Scientist: A glutamine on a strand stands out in this site, which is otherwise helices and loops. It belongs to our target, a bacterial ester cyclase: MEPTEANKLVVQAYVKAFNQGDMQALRTIFAPDALVYGVLGWGSMEQVIPVWQELHNAFNIQLEVESIIAEGDEVAVRYTERGQSIGSFRGSAITDKTYEIVAMEHFVVRDGQVQRRWGARDSAAQFRQMGLSLG

We start from this 90-residue minibinder: MKSENFTKEELKEIAKFMSKKVEDLVKEVEKVVKKIGKDNKEAKAYLKYVKKSYKKVKKGESFEDIVTGSVLIRAALNNLKRLLKKLEEQ

This is the structural model for those sequences.
């Protein structure tokens, strides 16, 4: 199997685990010393896993892969991201409103595990669609 | 990525092939866990998770299950090898 194809499969496993809210899978797919950039900035796996759990509980975020490309150690993905305000995130209101936005993630994959991940999404659109303030 | 469209027969063959490929990894997980010691909480958790993942690969209900299970087995083995190396350096 080509290395870039194997790296795409690692990222696909990440997406499935994320959509399921499977924190054990997520912690395993990422290397123990991985660094993740997300909604609260950079974090270690110890810092990020609780945030992902809170996001999943609050919004049940679902990522649909629209495009995935890979070169060398790097994988880039464009998603349709969907969710619904069904729980509180960092004290947010709960509105039951849904959202649908574009999200993008970039990964460094080494030896079959994610070593670095950057996530970016239009949080303003996300929160506006759900009737939430950005605080 | 969207799900692959495989027939039931194709999934059965893919699951059979991948089960053989990952079987050696599962055996290696068992060997590494034995070297670490079965009382190690982290190693025990990885072994349980590897066995669960292997079961999903063999069952082969979807291509995503086969891929995810295979990725998780490899990742868990890598983490176990790191744990073993760390313990041997103490």
């Amino acid at each position: 199997m080509e290395p870039t194809e194997a790296n795409k499969l690692v990222v696909q496993a990440y997406v499935k685990a994320f959509n399921q809210g499977d924190m054990q899978a997520l912690r395993t797919i990422f290397a123990p010393d991985a660094l993740v950039y997300g909604v609260l900035g950079w974090g270690s796996m110890e810092q990020v896993i609780p945030v992902w759990q809170e996001l999943h509980n609050a919004f049940n975020i679902q990522l649909e892969v629209e495009s995935i490309i890979a070169e060398g150690d790097e994988v880039a993905v464009r998603y349709t991201e969907r969710g619904q305000s069904i729980g509180s995130f960092r004290g947010s209101a709960i509105t039951d409103k849904t959202y649908e936005i574009v999200a993008m993630e970039h990964f460094v994959v080494r030896d079959g595990q994610v070593q670095r991940r950057w996530g970016a999404r239009d949080s303003a659109a996300q929160f506006r669609q759900m009737g939430l303030s950005l605080g | 990525m969207k799900s692959e469209n495989f027939t039931k027969e194709e999934l059965k063959e893919i699951a059979k092939f991948m089960s053989k490929k990952v079987e050696d990894l599962v055996k290696e997980v068992e060997k590494v866990v034995k070297k670490i010691g079965k009382d190690n909480k982290e190693a025990k958790a990885y072994l349980k998770y590897v066995k669960k993942s292997y079961k999903k690969v063999k069952k082969g209900e979807s291509f995503e299950d086969i891929v995810t299970g295979s990725v998780l087995i490899r990742a868990a083995l890598n983490n176990l090898k790191r744990l073993l190396k760390k313990l041997e350096e103490q």

Colleague: That is the target's Gln113. The binder's third helix runs from the target's Leu9 and Lys16, past Thr28, to Pro32 and Gln113. Every structure and effect here comes from comparing computed models, with nothing measured.

Scientist: In the first trial, is binding worse or better with Glu64Ala+Ala75Leu in the binder?

Colleague: Far worse, as predicted, with no reliable placement on the target. Binder Glu64 originally lies against target Lys16, and binder Ala75 against target Thr28 and Gln113. Leucine may be too bulky there, though either substitution could be responsible.

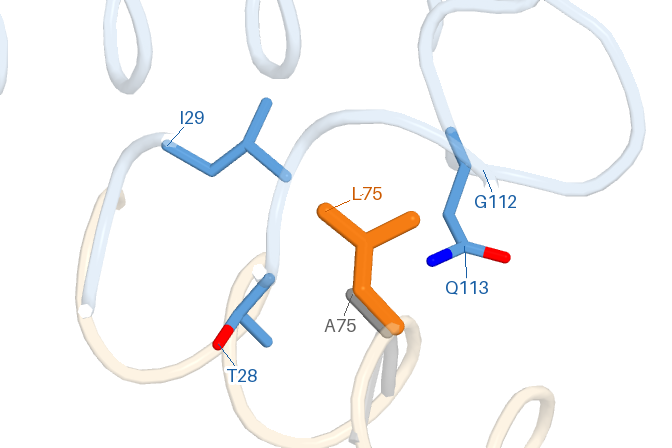
Ala75Leu overlaid on the earlier pose near target Thr28 and Gln113, with the old side chain gray, the new one orange and target residues blue. In every panel, a dashed line is a polar contact in that particular model; only those that persist from model to model count as bonds in the text.

Scientist: How does Val71Pro+Asn79Lys compare with the starting design?

Colleague: It falls far short in predicted affinity, and its pose is uncertain. Binder Val71 normally covers target Val10 and Ala13, while binder Asn79 hydrogen-bonds to target Gln113. Proline lacks the backbone NH a helix needs, so it may distort this one.

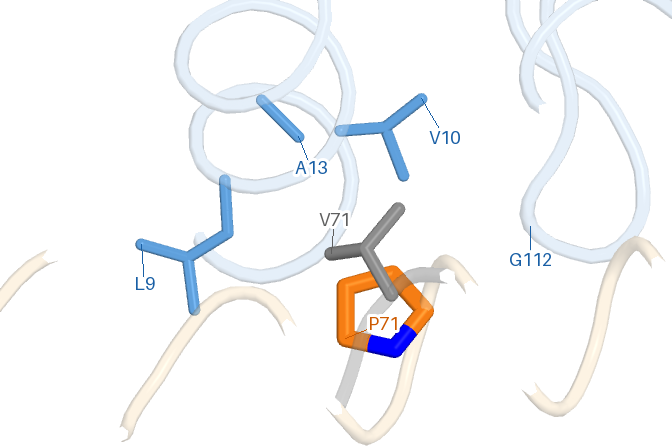
Val71Pro overlaid on the earlier pose near target Val10 and Ala13.

Scientist: Is Tyr49His+Arg82Lys an upgrade?

Colleague: No, a predicted downgrade. Histidine still touches target Gln24 and Thr28 but loses tyrosine's hydrogen bond to the target's Ala25 backbone. Lysine stays against target Pro32 without arginine's bond to Gln113. Either loss might matter.

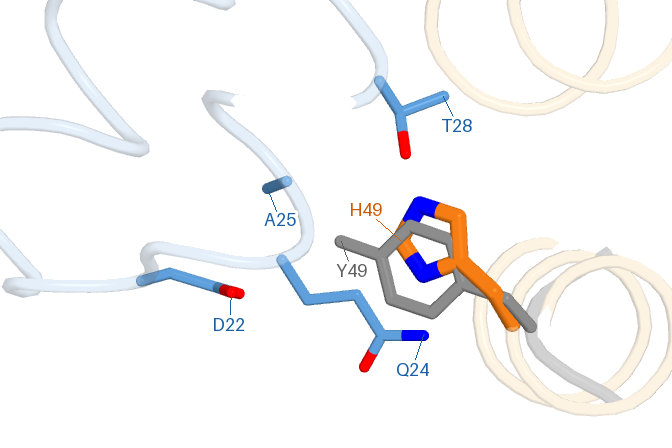
Tyr49His beside target Gln24, Ala25 and Thr28.

Scientist: What happens if we go with Tyr49Thr+Asn79Arg?

Colleague: Predicted binding gets much weaker, and no dependable pose emerges. Threonine lacks tyrosine's reach, and arginine, like lysine, may be too long for asparagine's place beside target Pro32 and Gln113.

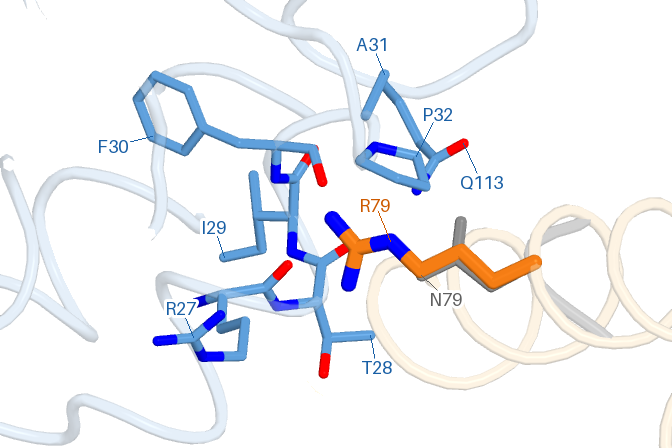
Asn79Arg overlaid on the earlier pose near target Pro32 and Gln113.

Scientist: Can you tell me whether Asn78Tyr+Arg82Gln improves or worsens binding?

Colleague: It worsens predicted binding greatly, leaving the placement unresolved. Binder Asn78 hydrogen-bonds to the target's Asp111 backbone, a geometry that a large ring probably cannot copy. Arginine's contacts with target Pro32 and Gln113 are also at stake.

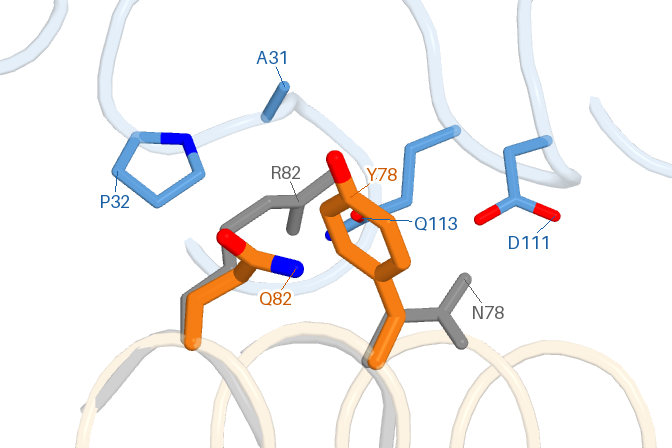
Asn78Tyr+Arg82Gln overlaid on the earlier pose near target Pro32, Asp111 and Gln113.

Scientist: Comment on whether Ala75Gly+Arg82Tyr favours binding.

Colleague: It strongly favours predicted binding, and becomes the best design so far. Alanine's contacts give way to a hydrogen bond from glycine's backbone to target Gln113. Tyrosine rests on target Pro32, giving up arginine's bond to Gln113. Binder Asn78 gains a bond to that glutamine, and binder Asn79 one to the target's Arg27 backbone. Losing the methyl may let the helix settle closer, and aromatic rings suit proline, but the credit belongs to the pair.

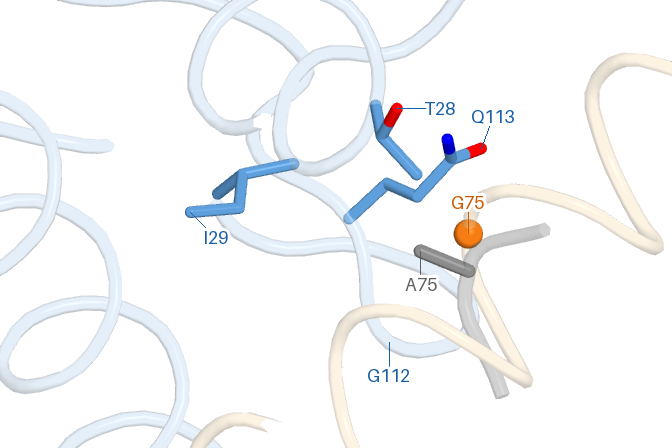
Ala75Gly beside target Thr28 and Gln113.

Scientist: On that design, is binding worse or better with Lys2Met+Gly75Thr?

Colleague: Far worse in the prediction, with no trustworthy pose. Binder Lys2 only grazes target Gln12, so I suspect the branched threonine more: it could crowd the backbone's approach to target Gln113.

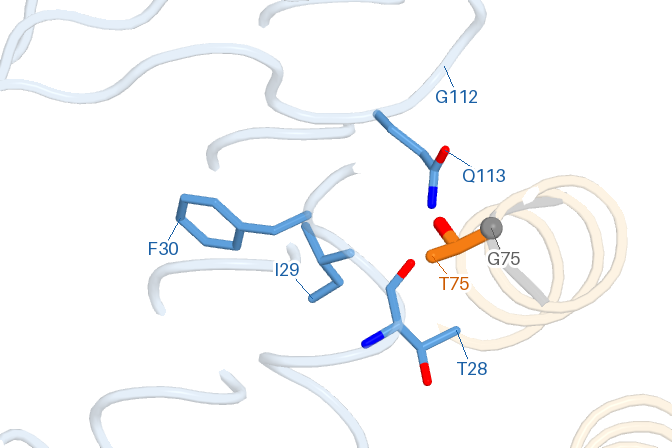
Gly75Thr overlaid on the earlier pose near target Thr28 and Gln113.

Scientist: How does Glu64Asp+Asn78Arg compare with the best design so far?

Colleague: It falls short in predicted affinity, although aspartate gains a salt bridge to target Lys16 and arginine one to target Asp111. Asparagine's hydrogen bonds to target Asp111 and Gln113 disappear, as does binder Tyr49's to target Ala25. Exposed salt bridges may be poor compensation.

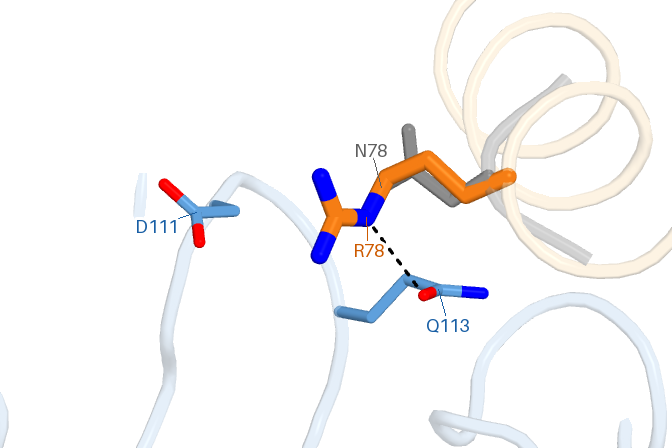
Asn78Arg beside target Asp111 and Gln113.

Scientist: Is Asp65Tyr+Arg74Tyr an upgrade?

Colleague: No, a large predicted downgrade, without a settled pose. Binder Arg74 only brushes target Asp111 and Gly112, but binder Asp65 makes a salt bridge with target Lys16. Neutral tyrosine cannot replace that, which may contribute.

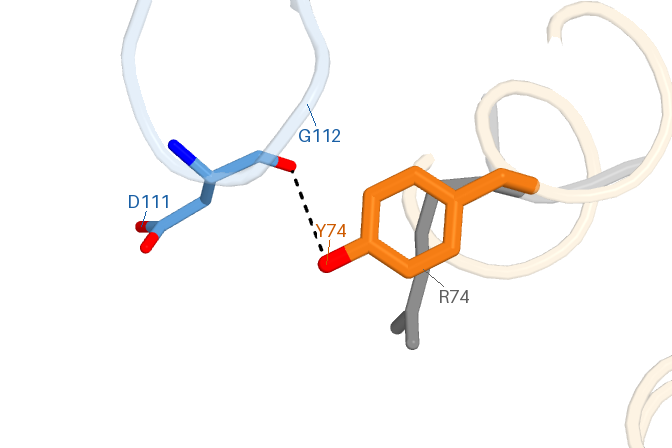
Arg74Tyr near target Asp111 and Gly112.

Scientist: What happens with Thr68Leu+Gly75Leu?

Colleague: Predicted binding weakens sharply, and the docking is unreliable. Binder Thr68 lies against target Lys16, and binder Gly75 bonds to target Gln113. Both positions gain bulk, which could hold the helix away.

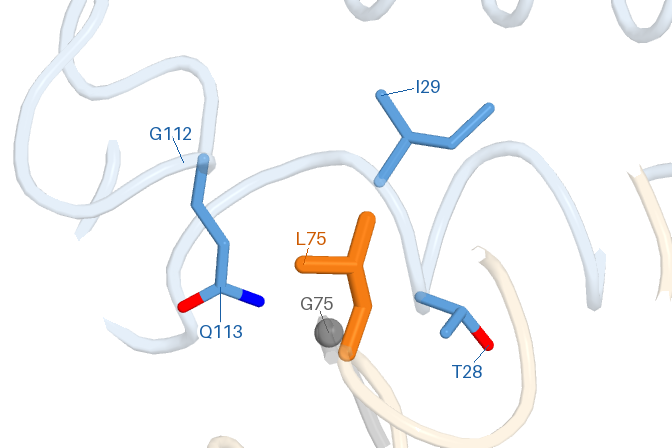
Gly75Leu near target Thr28 and Gln113.

Scientist: Does Gly75Pro+Asn78Ser improve or worsen binding?

Colleague: It worsens it greatly in the model, again with no clear placement. Proline may bend the helix where it bonds to target Gln113, and serine is probably too short to bridge target Asp111 and Gln113 as asparagine does.

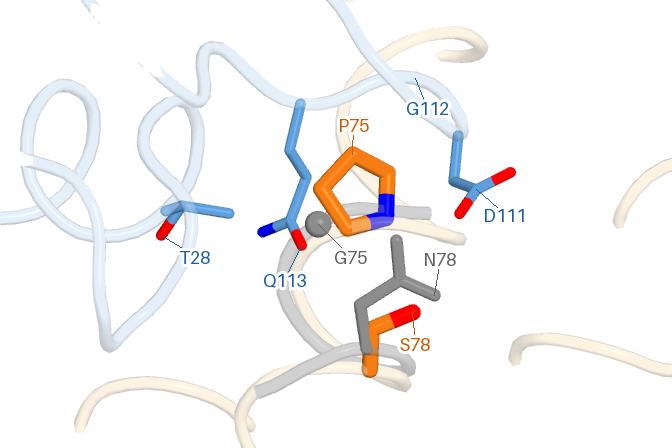
Gly75Pro+Asn78Ser near target Asp111 and Gln113.

Scientist: Comment on whether Ala45Lys+Tyr49Val favours binding.

Colleague: It favours predicted binding, so both carry forward into the best design so far. Lysine reaches target Gln24, where alanine has no steady contact. Valine also touches Gln24 but gives up tyrosine's contacts with target Thr28 and Ala25. Binder Asn79 gains a hydrogen bond to the target's Phe30 backbone, perhaps through a small reseating. Evidently tyrosine's bond is dispensable in this combination.

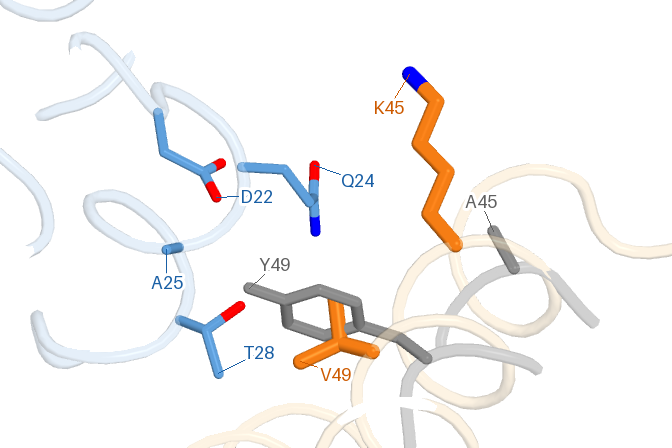
Ala45Lys+Tyr49Val near target Gln24, Ala25 and Thr28.

Scientist: From there, is binding worse or better with Met1Gln+Leu72Phe?

Colleague: Worse, as modelled. Glutamine loses methionine's contact with target Gln12. Leucine sits among target Ala25, Thr28 and Ile29, whereas phenylalanine leaves Thr28 and reaches Ala13 and Ala17. Despite new contacts elsewhere, binder Asn78 loses its bond to target Gln113, so the ring may be nudging the helix.

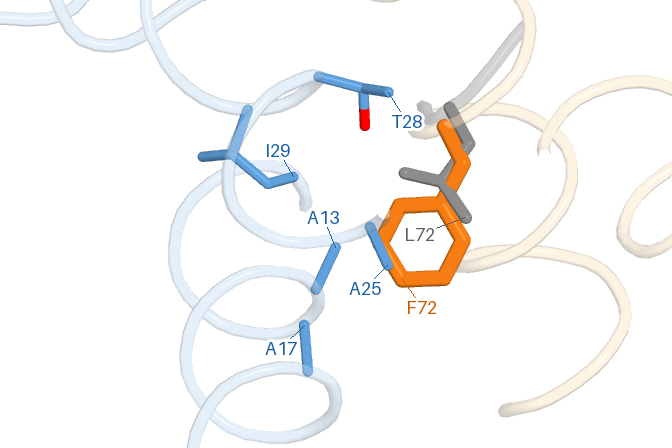
Leu72Phe among target Ala13, Ala17, Ala25, Thr28 and Ile29.

Scientist: How does Lys2Ile+Asn78Asp compare with the best design so far?

Colleague: It falls far short in predicted affinity. Isoleucine gains contact with target Leu9 and a backbone bond to Gln12, but aspartate hardly reaches target Asp111 or Gln113. The binder shifts, and its Asn79 loses bonds to target Arg27 and Gln113. Aspartate lacks asparagine's hydrogen-bond donor and may be repelled by target Asp111.

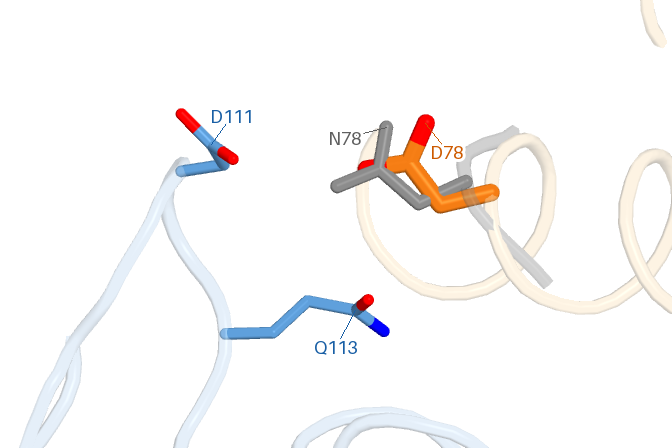
Asn78Asp near target Asp111 and Gln113.

Scientist: Is Met1Leu+Asn79His an upgrade?

Colleague: No, more of a predicted sidegrade, and it is not kept. Leucine preserves the contact with target Gln12. Histidine retains the bonds to the target's Arg27 and Phe30 backbone, and trades the Gln113 bond for contact with Thr28. Its ring nitrogens seem to stand in for the amide.

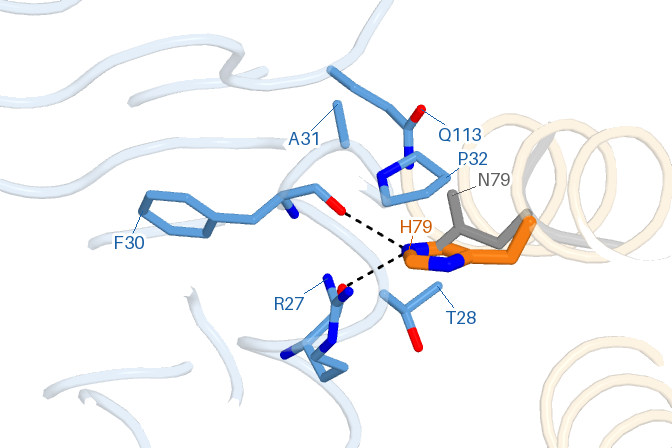
Asn79His beside target Arg27, Thr28, Phe30 and Pro32.

Scientist: What happens with Met1Glu+Asn78Leu?

Colleague: Predicted binding gets weaker. Glutamate only skims target Gln12. Leucine touches target Asp111 and Gln113, but its side chain cannot hydrogen-bond. Binder Asn79 also loses its bonds to target Arg27 and Gln113, and new backbone bonds nearby apparently do not compensate.

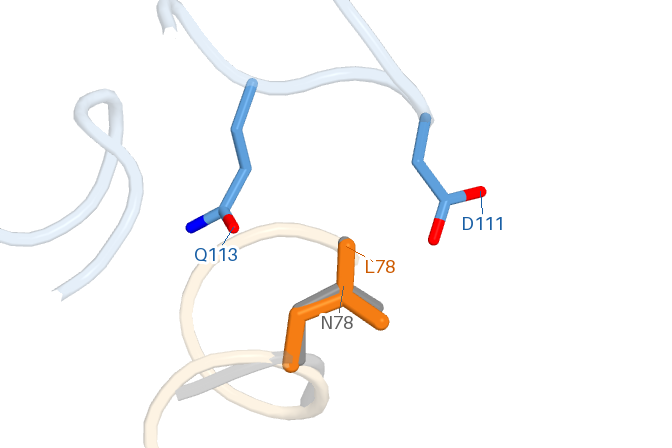
Asn78Leu beside target Asp111 and Gln113.

Scientist: Can you tell me whether Gly75Glu+Asn79Leu improves or worsens binding?

Colleague: It worsens predicted binding greatly, with no credible pose. Glutamate adds bulk and charge near target Gln113, while leucine cannot make asparagine's bonds to the target's Arg27 and Phe30 backbone. Either could be enough.

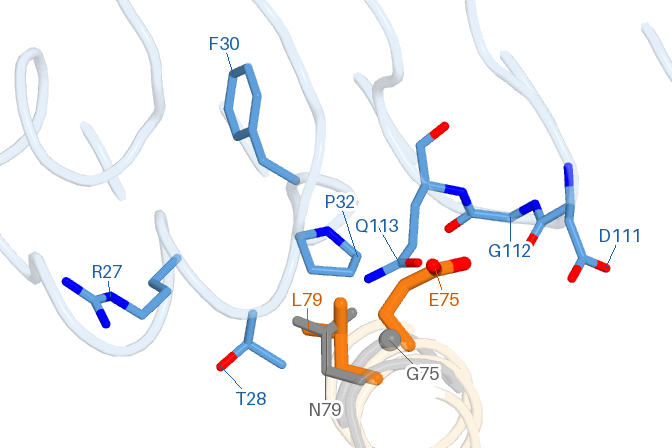
Gly75Glu+Asn79Leu overlaid on the earlier pose near target Arg27, Phe30 and Gln113.

Scientist: Comment on whether Glu64Lys+Tyr82His favours binding.

Colleague: It strongly disfavours predicted binding, and the placement is uncertain. A positive charge replaces the glutamate beside target Lys16, inviting repulsion, and histidine offers target Pro32 a smaller, more polar ring.

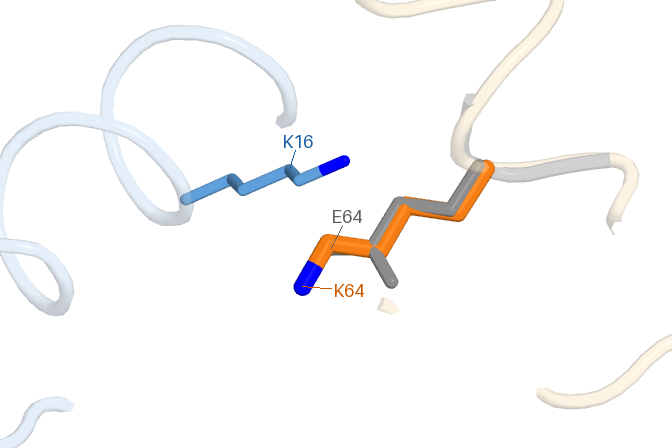
Glu64Lys overlaid on the earlier pose near target Lys16.

Scientist: Is binding worse or better with Val49His+Val67Ile?

Colleague: Worse, by prediction. Isoleucine keeps valine's contact with target Leu9, and histidine adds a hydrogen bond to target Thr28. However, binder Tyr46 loses contact with that threonine, and binder Asn79 its bond to target Phe30. Histidine may gain its bond at their expense.

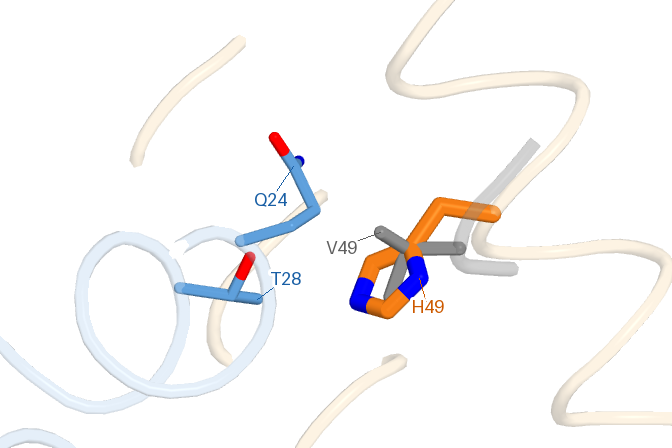
Val49His beside target Gln24 and Thr28.

Scientist: Which design is best overall?

Colleague: The one carrying Ala45Lys+Tyr49Val+Ala75Gly+Arg82Tyr, predicted to bind far better than the start, with a confidently modelled interface: MKSENFTKEELKEIAKFMSKKVEDLVKEVEKVVKKIGKDNKEAKKYLKVVKKSYKKVKKGESFEDIVTGSVLIRGALNNLKYLLKKLEEQ

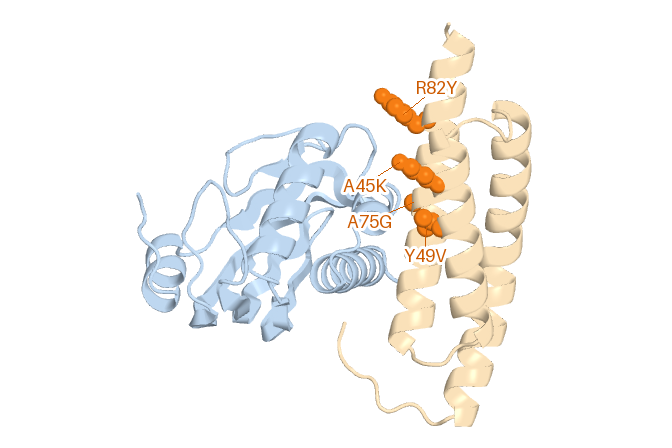
The final complex, with the target pale blue, the binder pale orange and side chains that differ from the start as orange spheres.

Scientist: So what does this target want from a binder?

Colleague: The predictions favour a closely seated helix with short polar side chains around target Gln113, though paired substitutions leave individual contributions uncertain. On the binder, that means glycine at 75, asparagine at 78, and asparagine or histidine at 79 to reach the target's Arg27 and Phe30 backbone.

The favoured design also has tyrosine at 82 against target Pro32, and lysine at 45 with valine at 49 beside target Gln24. Its Val67, Val71 and Leu72 cover the target's nonpolar patch of Leu9, Val10, Ala13 and Ile29, while its Glu64, Asp65 and Thr68 meet target Lys16.

The predictions argue against bulk at 75, proline in the contact helix, replacing Asn78, long positive side chains at 79, and losing the acidic residues facing target Lys16. They give little support to new contacts that cost the hydrogen bonds around target Gln113.